# Nanobody design against a DUF111 family protein

The starting design is a 122-residue nanobody modeled against a DUF111 family protein from a Saprospiraceae bacterium.

Target sequence: MLETNIDDSSSELLGMEFQNGLIENGAIDFFLSSILMKKGRPGFQLSALVNKEDLHRLGAYILEHTTSIGLRYYPLDRIVLERNQFELETPFGVVSVKEVETPSGSKRYKIEHESLQNLKELHNISILRLQEEIYPLILKNRQDEKERQIN

Starting nanobody: QVQLQESGGGLVQAGDSLRLSCTTSGSTFSINDVGWFRQAPGEEREFGASITPRGITIYADSVKGRFTISRDNAKNTVYLQMNSLKAEDTAVYYCAAIMRNLRNRSDSRLYWGQGTQVTVSS

Modelled complex:
């Protein structure tokens, strides 16, 4: 985690261009918190989650593009669900599939809606039929993947 | 900038054959699923034929047996062979494709061509 205080009078610098630059320079996530700085001055705390290998790059970006003269950082641990996105070739075309693993080890799958909408429009096939044909293929694909990793 | 381009339209007589082509100008995109659609004056755009990346074809009943869709993946090109043309086949023909950005595999979108006129005189 990387943190710095920013003067309220500098808030114009924190617009979409700056925020895009945070992501481009390695921020996994970021947020601003309203704070009261010393001498009663209003301001913001910029907080950014970043991997260790990107720490100095992100820090340099923040110092270059804000009025901050310094920043602080510390390591932290996270609990996150394991998630994947993959593409699956089907007889009806390629779909993008989101997979999430719950803490119990259960898997959840969802075909991205835009994939279904595009196939419906292009092939003149209902979304319901596409789902009925494709979901079993997702399950078979993941079972086949699991068997390859065991061997 | 990526574009789909139809070619091969024109004026023909009933009973003639015509071959339409659909290709992309973008070398950073691949053509996956492709469909041919047509729109006669004053009508809604209608589905004609489609082809999957693996070559599975789907035809509307109105063109089945007369039209053949095929693809050349090496050239990033899809063809519509139209045989035994009838006056009622007169329309603007559009290709539509799901194209994938080779630089970002999650960036797949449906694109439409500008259309090519096919006119069948009796």
């Amino acid at each position: 985690m990387l943190e710095t205080n920013i003067d309220d009078s500098s808030s114009e610098l924190l617009g979409m261009e700056f925020q895009n630059g945070l992501i481009e320079n390695g921020a996994i996530d970021f947020f601003l918190s309203s704070i009261l700085m010393k001498k009663g001055r209003p301001g913001f705390q910029l907080s950014a989650l970043v991997n260790k290998e990107d720490l100095h790059r992100l820090g340099a970006y923040i110092l270059e593009h804000t009025t901050s003269i310094g920043l602080r950082y510390y390591p932290l641990d996270r609990i996150v669900l394991e998630r994947n996105q993959f593409e699956l070739e089907t007889p009806f075309g390629v779909v993008s599939v989101k997979e999430v693993e719950t803490p119990s080890g259960s898997k959840r799958y969802k075909i991205e809606h835009e994939s279904l909408q595009n196939l419906k429009e292009l092939h003149n096939i209902s979304i319901l039929r596409l789902q009925e044909e494709i979901y079993p293929l997702i399950l078979k694909n993941r079972q086949d993947e699991k068997e390859r990793q065991i061997n | 900038q990526v574009q789909l381009q139809e070619s091969g339209g024109g004026l023909v007589q009933a009973g003639d054959s015509l071959r339409l082509s659909c290709t992309t100008s973008g070398s950073t995109f691949s053509i996956n699923d492709v469909g041919w659609f047509r729109q006669a004056p004053g009508e809604e755009r209608e589905f004609g034929a489609s082809i999957t990346p693996r070559g599975i074809t789907i035809y509307a009943d109105s063109v089945k047996g007369r039209f053949t869709i095929s693809r050349d993946n090496a050239k990033n090109t899809v063809y519509l062979q139209m045989n035994s043309l009838k006056a009622e086949d007169t329309a603007v023909y559009y290709c539509a494709a799901i194209m994938r950005n080779l630089r970002n595999r999650s960036d797949s979108r449906l694109y439409w061509g500008q259309g090519t006129q096919v006119t069948v005189s009796s």

All structures and effects on binding here come from computational prediction, with nothing measured. Numbering is sequential along each chain and follows no antibody scheme.

The nanobody covers two neighboring target features. On a helix, target Leu122 meets binder Asp33, Phe37, Ile98 and Leu110, while target His123 hydrogen bonds with binder Asp33 and Ser50. Along a pair of strands and their connecting loop, binder Arg54 and Arg100 form salt bridges with target Glu89 and Glu87, respectively, and binder Ile56 rests on target Pro91. This design is the first lead, and each variant is built from and compared with the current lead.

## 1. Asn32 to Tyr

Binder Asn32, in CDR1, has no steady contact with the target. What is modeled here is its replacement by Tyr, and it appears to impair binding. The variant has no reliable placement, so the contacts offer no explanation, and the lead is unchanged.

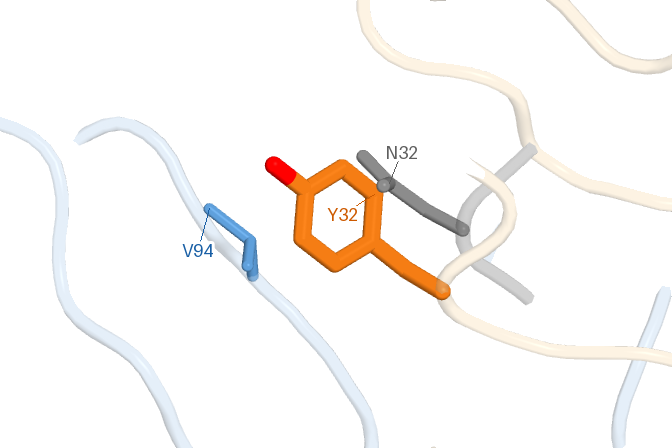
Asn32 to Tyr near target Val94, with the old side chain gray, the new one orange and the target blue. In every panel, a dashed line is a polar contact in that particular model; a bond that most other predictions lack is treated as absent in the text.

## 2. Asp33 to Ser, Ser50 to Arg

Binder Asp33 (CDR1) and Ser50 (CDR2) both hydrogen bond to and lie against target His123, and Asp33 also touches target Leu122. Relative to the current lead, this variant is predicted to bind far worse. No convincing complex emerges. A long, charged Arg may not fit where Ser sits, though either mutation could be responsible.

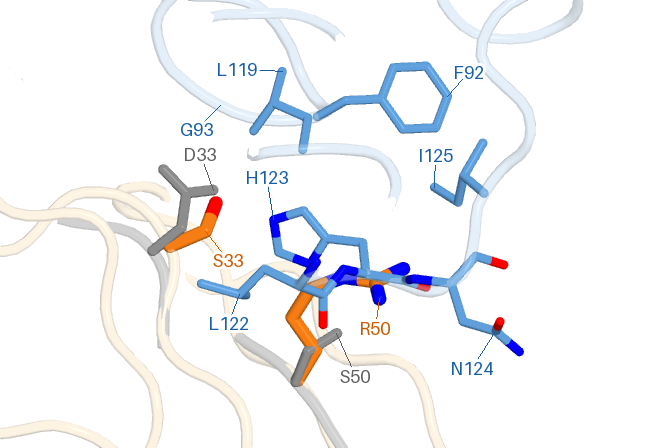
Asp33 to Ser and Ser50 to Arg, overlaid on the lead's pose near target Phe92, Leu122 and His123.

## 3. Gly35 to Leu, Ile51 to Ser, Arg109 to Pro

Binder Gly35 (CDR1) grazes target Leu122, Ile51 (CDR2) grazes target His123, and Arg109 (CDR3) makes no lasting contact. With these mutations, the predicted hold on the target loosens sharply, and the pose becomes uncertain. Leu adds bulk where there was no side chain, Ser removes hydrophobic bulk, and Pro restricts the backbone; any could disturb the binding surface.

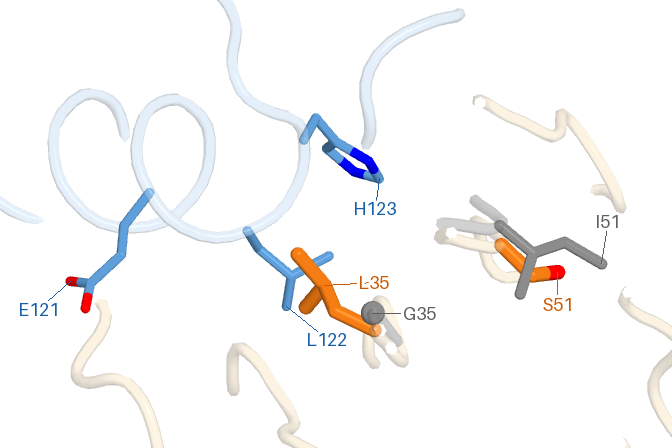
Gly35 to Leu and Ile51 to Ser, overlaid on the lead's pose beside target Glu121, Leu122 and His123.

## 4. Asn32 to Tyr, Ile56 to Leu, Asn101 to Ser

Binder Ile56 (CDR2) rests on target Pro91, while Asn32 and Asn101 (CDR3) have no steady partners. The modeled combination appears to impair binding severely and gives no dependable pose. Tyr32 is already unfavorable alone in this lead, so it may contribute, but the other mutations are not tested separately.

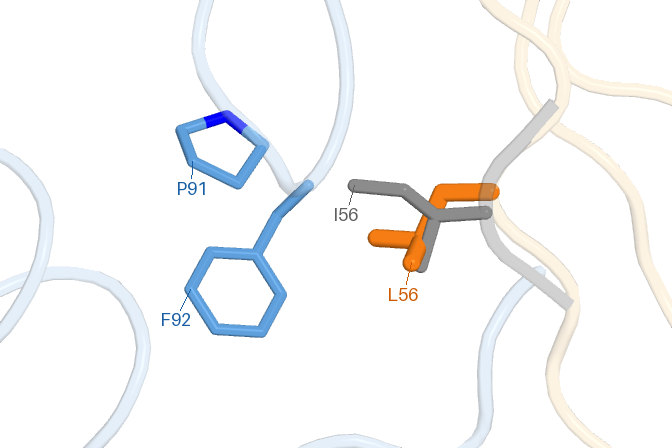
Ile56 to Leu, overlaid on the lead's pose near target Pro91 and Phe92.

## 5. Gly35 to Glu, Ile58 to Gln, Arg109 to Lys

Binder Ile58 (CDR2) lies against target His123 and Ile125, Gly35 just reaches target Leu122, and Arg109 has no stable contact. Compared with the current lead, the variant is expected to bind much worse and cannot be placed with confidence. Lys preserves a charge, whereas Glu and Gln bring polar groups to a largely hydrophobic patch, making them the likelier causes.

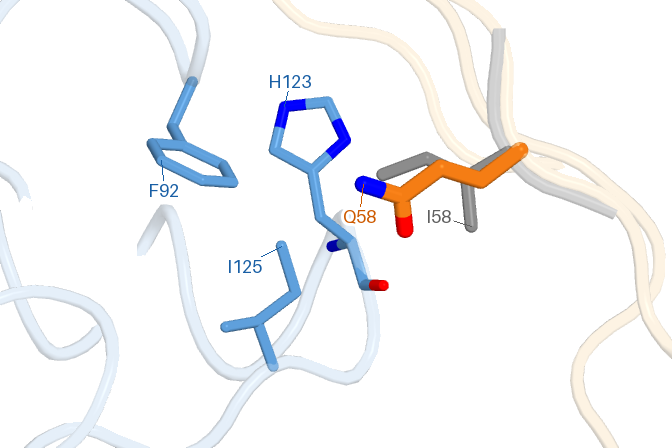
Ile58 to Gln, overlaid on the lead's pose near target Phe92, His123 and Ile125.

## 6. Arg54 to Tyr, Ile58 to Gln, Arg100 to His

Binder Arg54 (CDR2) pairs with target Glu89, and Arg100 (CDR3) pairs with target Glu87 while touching Val94. Binder Ile58 contacts target His123 and Ile125. With all three replaced, the computed hold loosens, and no clear pose remains. Removing positive charges opposite an acidic strand is a plausible cause, although Gln58 could also contribute.

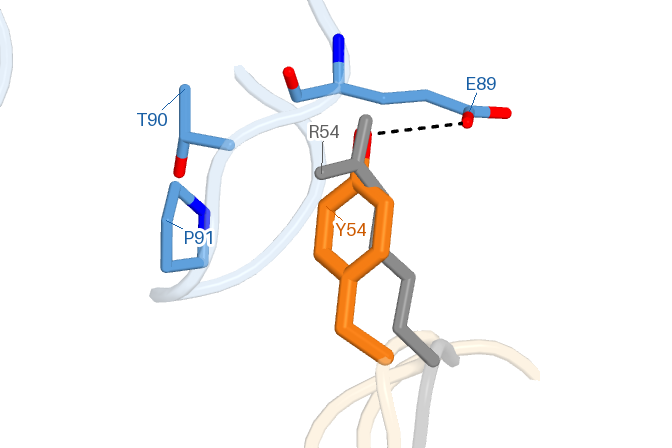
Arg54 to Tyr beside target Glu89, Thr90 and Pro91.

## 7. Asp33 to Ala

Binder Asp33 presses on target Leu122 and His123 and hydrogen bonds to the latter. Modeling Ala here appears to enhance binding, and this variant becomes the current lead.

Ala33 only brushes target Phe92, Gly93 and Leu122, and the nanobody shifts. Binder Asn32 now lies against target Val94 and hydrogen bonds to its backbone, while binder Thr52 trades contact with target Phe92 for a hydrogen bond to Glu89. Binder Phe47 leaves target Asn124, and binder Ser50 keeps its hydrogen bond to target His123 but loses the packing. Burying a carboxylate among nonpolar groups may cost more than its hydrogen bond repays, and the smaller Ala may let CDR1 settle against the strand.

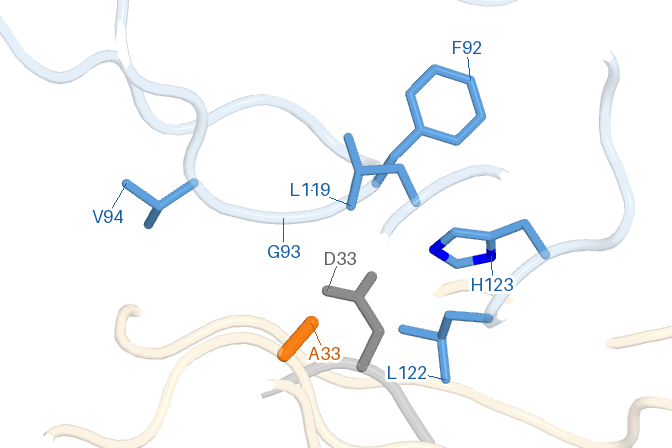
Asp33 to Ala among target Phe92, Gly93, Val94, Leu122 and His123.

## 8. Ser30 to Arg, Ile56 to Leu

Binder Ser30 (CDR1) has no steady contact, and Ile56 now touches target Glu89 and Pro91. Relative to the current lead, the variant is predicted to bind better, and both mutations are carried forward.

Arg30 forms a salt bridge with target Glu87, while Leu56 contacts only target Pro91. The hydrogen bond from binder Asn32 to target Val94 now runs backbone to backbone. The added charge pair is an appealing explanation, but neither mutation is tested alone.

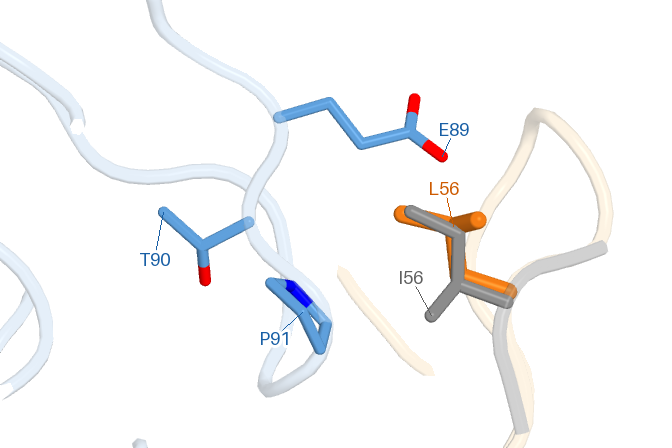
Ile56 to Leu near target Glu89, Thr90 and Pro91.

## 9. Ser50 to Asn, Asn101 to Arg, Ser108 to Phe

Binder Ser50 hydrogen bonds to target His123, Ser108 (CDR3) bonds to target Asn118 through both backbone and side chain, and Asn101 has no regular partner. With these mutations, the predicted hold weakens greatly, leaving no trustworthy pose. Both serines give way to larger residues, which may disrupt close polar contacts with the helix.

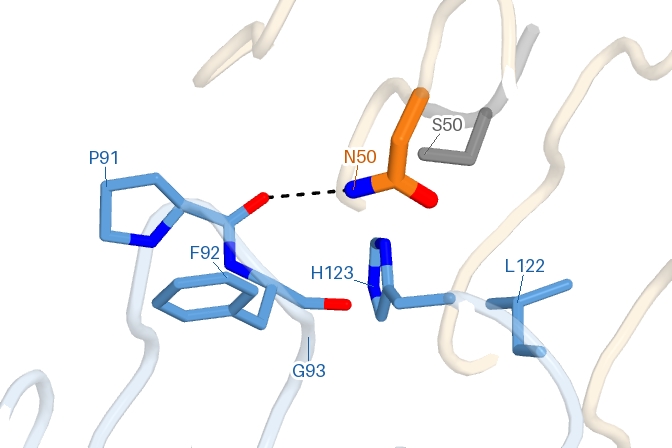
Ser50 to Asn near target Pro91, Phe92, Leu122 and His123.

## 10. Gly35 to Asn, Ser106 to Gly, Ser108 to Arg

Binder Gly35 skims target Leu122, Ser106 (CDR3) skims target Glu114, and Ser108 hydrogen bonds to target Asn118. This modeled set appears to impair binding heavily, and its placement is unresolved. Crowding at 35 or 108 would fit the earlier variants, though a more flexible loop with Gly106 is also possible.

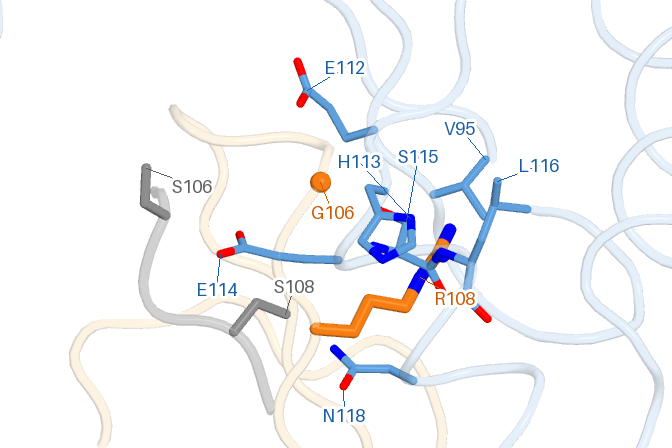
Ser108 to Arg and Ser106 to Gly, overlaid on the lead's pose near target Glu112, Glu114, Ser115 and Asn118.

## 11. Asn32 to Tyr

In the current lead, binder Asn32 lies against target Val94 and shares a backbone hydrogen bond with it. Relative to that lead, the Tyr variant is predicted to bind far worse and is not kept.

Tyr32 rests on target Glu89 and Val94, the backbone bond is gone, and the nanobody shifts. Binder Arg30 switches from target Glu87 to Glu89, which binder Thr52 no longer contacts. Binder Phe37 and Phe47 gain contacts with target Glu121 and Asn124, respectively. In this CDR1 context, the ring seems to be accommodated at the expense of the existing strand contacts.

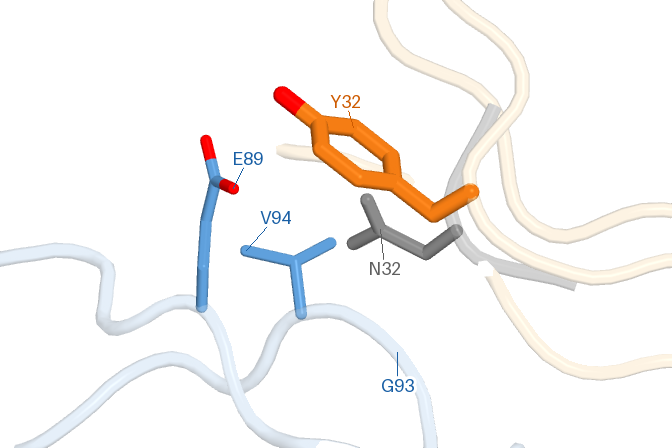
Asn32 to Tyr near target Glu89, Gly93 and Val94, with the lead overlaid on the variant's pose.

## 12. Gly35 to Pro, Ser50 to Glu, Pro53 to Arg

Binder Gly35 lightly contacts target Leu122, Ser50 hydrogen bonds to target His123, and Pro53 (CDR2) sits on target Val94. With these replacements, the modeled hold loosens drastically, and no credible pose is found. Adding one proline and removing another could reshape the binder, while Glu50 puts a larger, charged group by the helix. The effects cannot be separated.

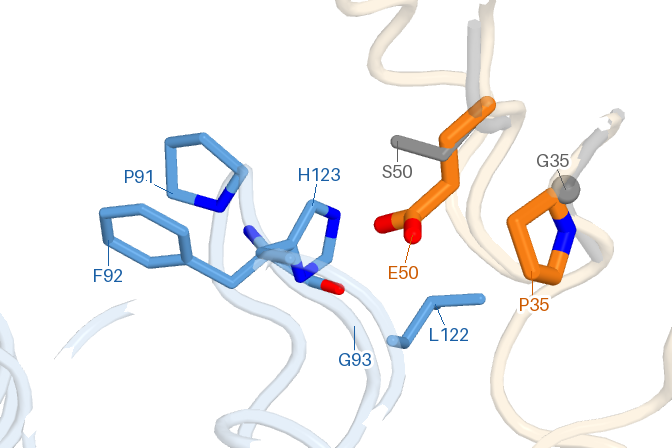
Ser50 to Glu and Gly35 to Pro, overlaid on the lead's pose near target Phe92, Leu122 and His123.

## 13. Leu110 to Gln

Binder Leu110 (CDR3) nestles against target Glu121 and Leu122. What is modeled is a polar residue of similar size, and it appears to impair binding severely. The complex loses any well-defined arrangement. Since this is the only mutation, it suggests that the helix needs a hydrophobic partner here.

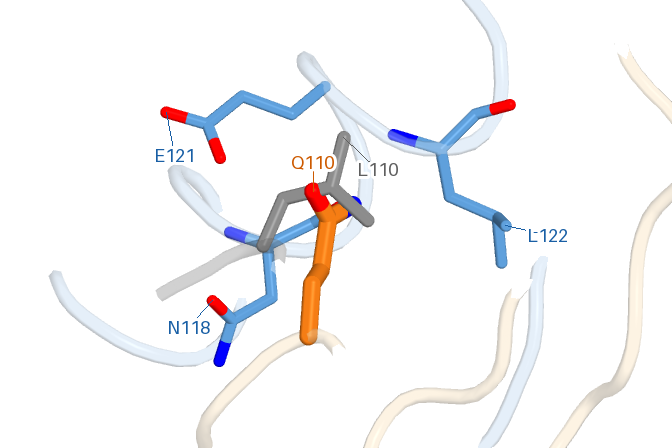
Leu110 to Gln beside target Asn118, Glu121 and Leu122.

## 14. Arg54 to Ser, Ser106 to Pro, Leu110 to Met

Binder Arg54 lies against target Glu89, with a backbone hydrogen bond to it. Binder Ser106 grazes target Glu114, and Leu110 covers target Glu121 and Leu122. Against the current lead, this variant is expected to bind much worse.

Met110 keeps both helix contacts, but Ser54 and Pro106 make no steady ones. The pose shifts, breaking the salt bridge from binder Arg30 to target Glu87 and a hydrogen bond from binder Ser108 to target Asn118. Binder Asn32 still bonds to the backbone of target Val94, though no longer through its own backbone. Losing Arg54 or stiffening CDR3 may matter more than Met110, but none is isolated.

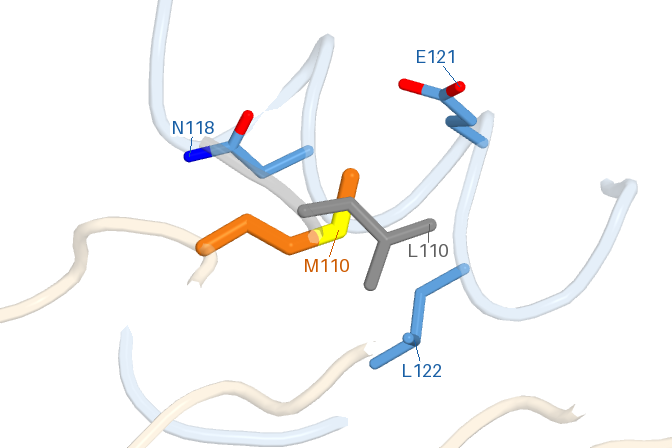
Leu110 to Met beside target Asn118, Glu121 and Leu122.

## 15. Thr28 to Gly, Phe29 to Tyr, Asn32 to Tyr

Binder Thr28 and Phe29 (CDR1) have no steady target contacts, while Asn32 touches target Val94 and pairs with its backbone. With these mutations, the predicted hold tightens, and the variant becomes the current lead.

Tyr32 keeps the backbone bond, rests on target Val94 and Glu87, and hydrogen bonds to Glu87. Binder Arg100 moves its salt bridge from target Glu87 to Glu112. Gly28 and Tyr29 make no lasting contacts, yet they are all that distinguishes this design from variant 11. One or both may let CDR1 present the ring without displacing the nanobody.

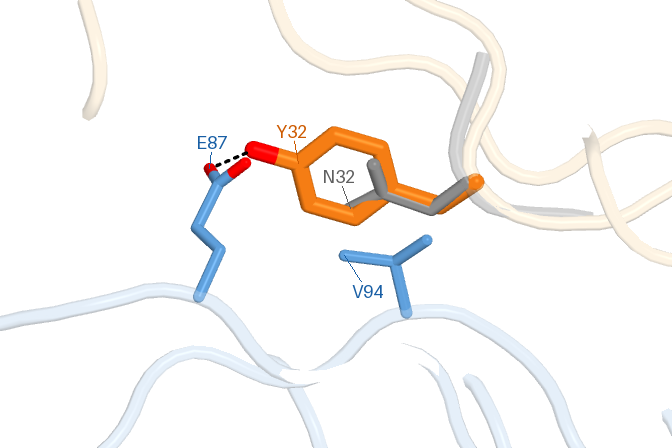
Asn32 to Tyr beside target Glu87 and Val94.

## The best design and what the target wants

Variant 15 is the best overall, carrying Gly28, Tyr29, Arg30, Tyr32, Ala33 and Leu56. It is predicted to bind far better than the starting design, with moderate confidence in the interface.

Final nanobody: QVQLQESGGGLVQAGDSLRLSCTTSGSGYRIYAVGWFRQAPGEEREFGASITPRGLTIYADSVKGRFTISRDNAKNTVYLQMNSLKAEDTAVYYCAAIMRNLRNRSDSRLYWGQGTQVTVSS

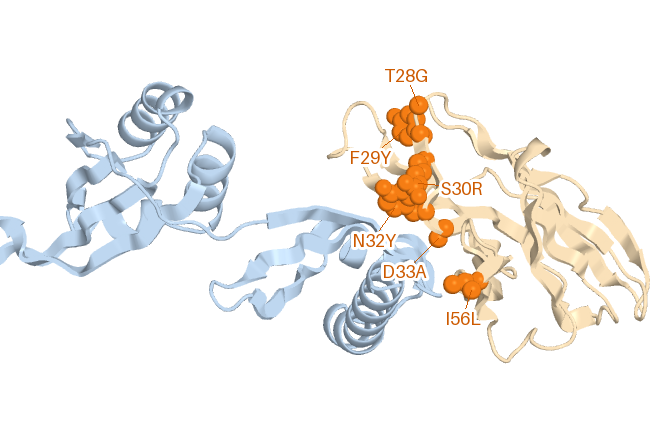
The final complex, with the target pale blue, the binder pale orange and side chains that differ from the start as orange spheres.

Along the target's acidic strand and nearby loop, the predictions favor positive charges and hydrogen bond partners. Binder Arg30 and Arg105 pair with target Glu87, Arg54 and Thr52 engage target Glu89, and Arg100 reaches target Glu112. Target Val94 offers backbone pairing to binder position 32, where Tyr is favored only alongside the changes at 28 and 29.

Elsewhere they favor hydrophobic cover: binder Phe37, Ile98 and Leu110 around target Leu122, Phe47 on target His123, Pro53 on target Val94, and Leu56 and Ile58 over the loop at target Pro91 and Phe92. Small, polar binder Ser108 suits target Asn118.

The clearest things to avoid in the binder, according to the predictions, are Asp in place of Ala at 33, polar Gln at 110, and Tyr32 introduced alone. Larger residues at 35, 50 and 108, Gln58, and loss of Arg54 also accompany weaker predicted binding, but only in combinations, so those cautions are less certain.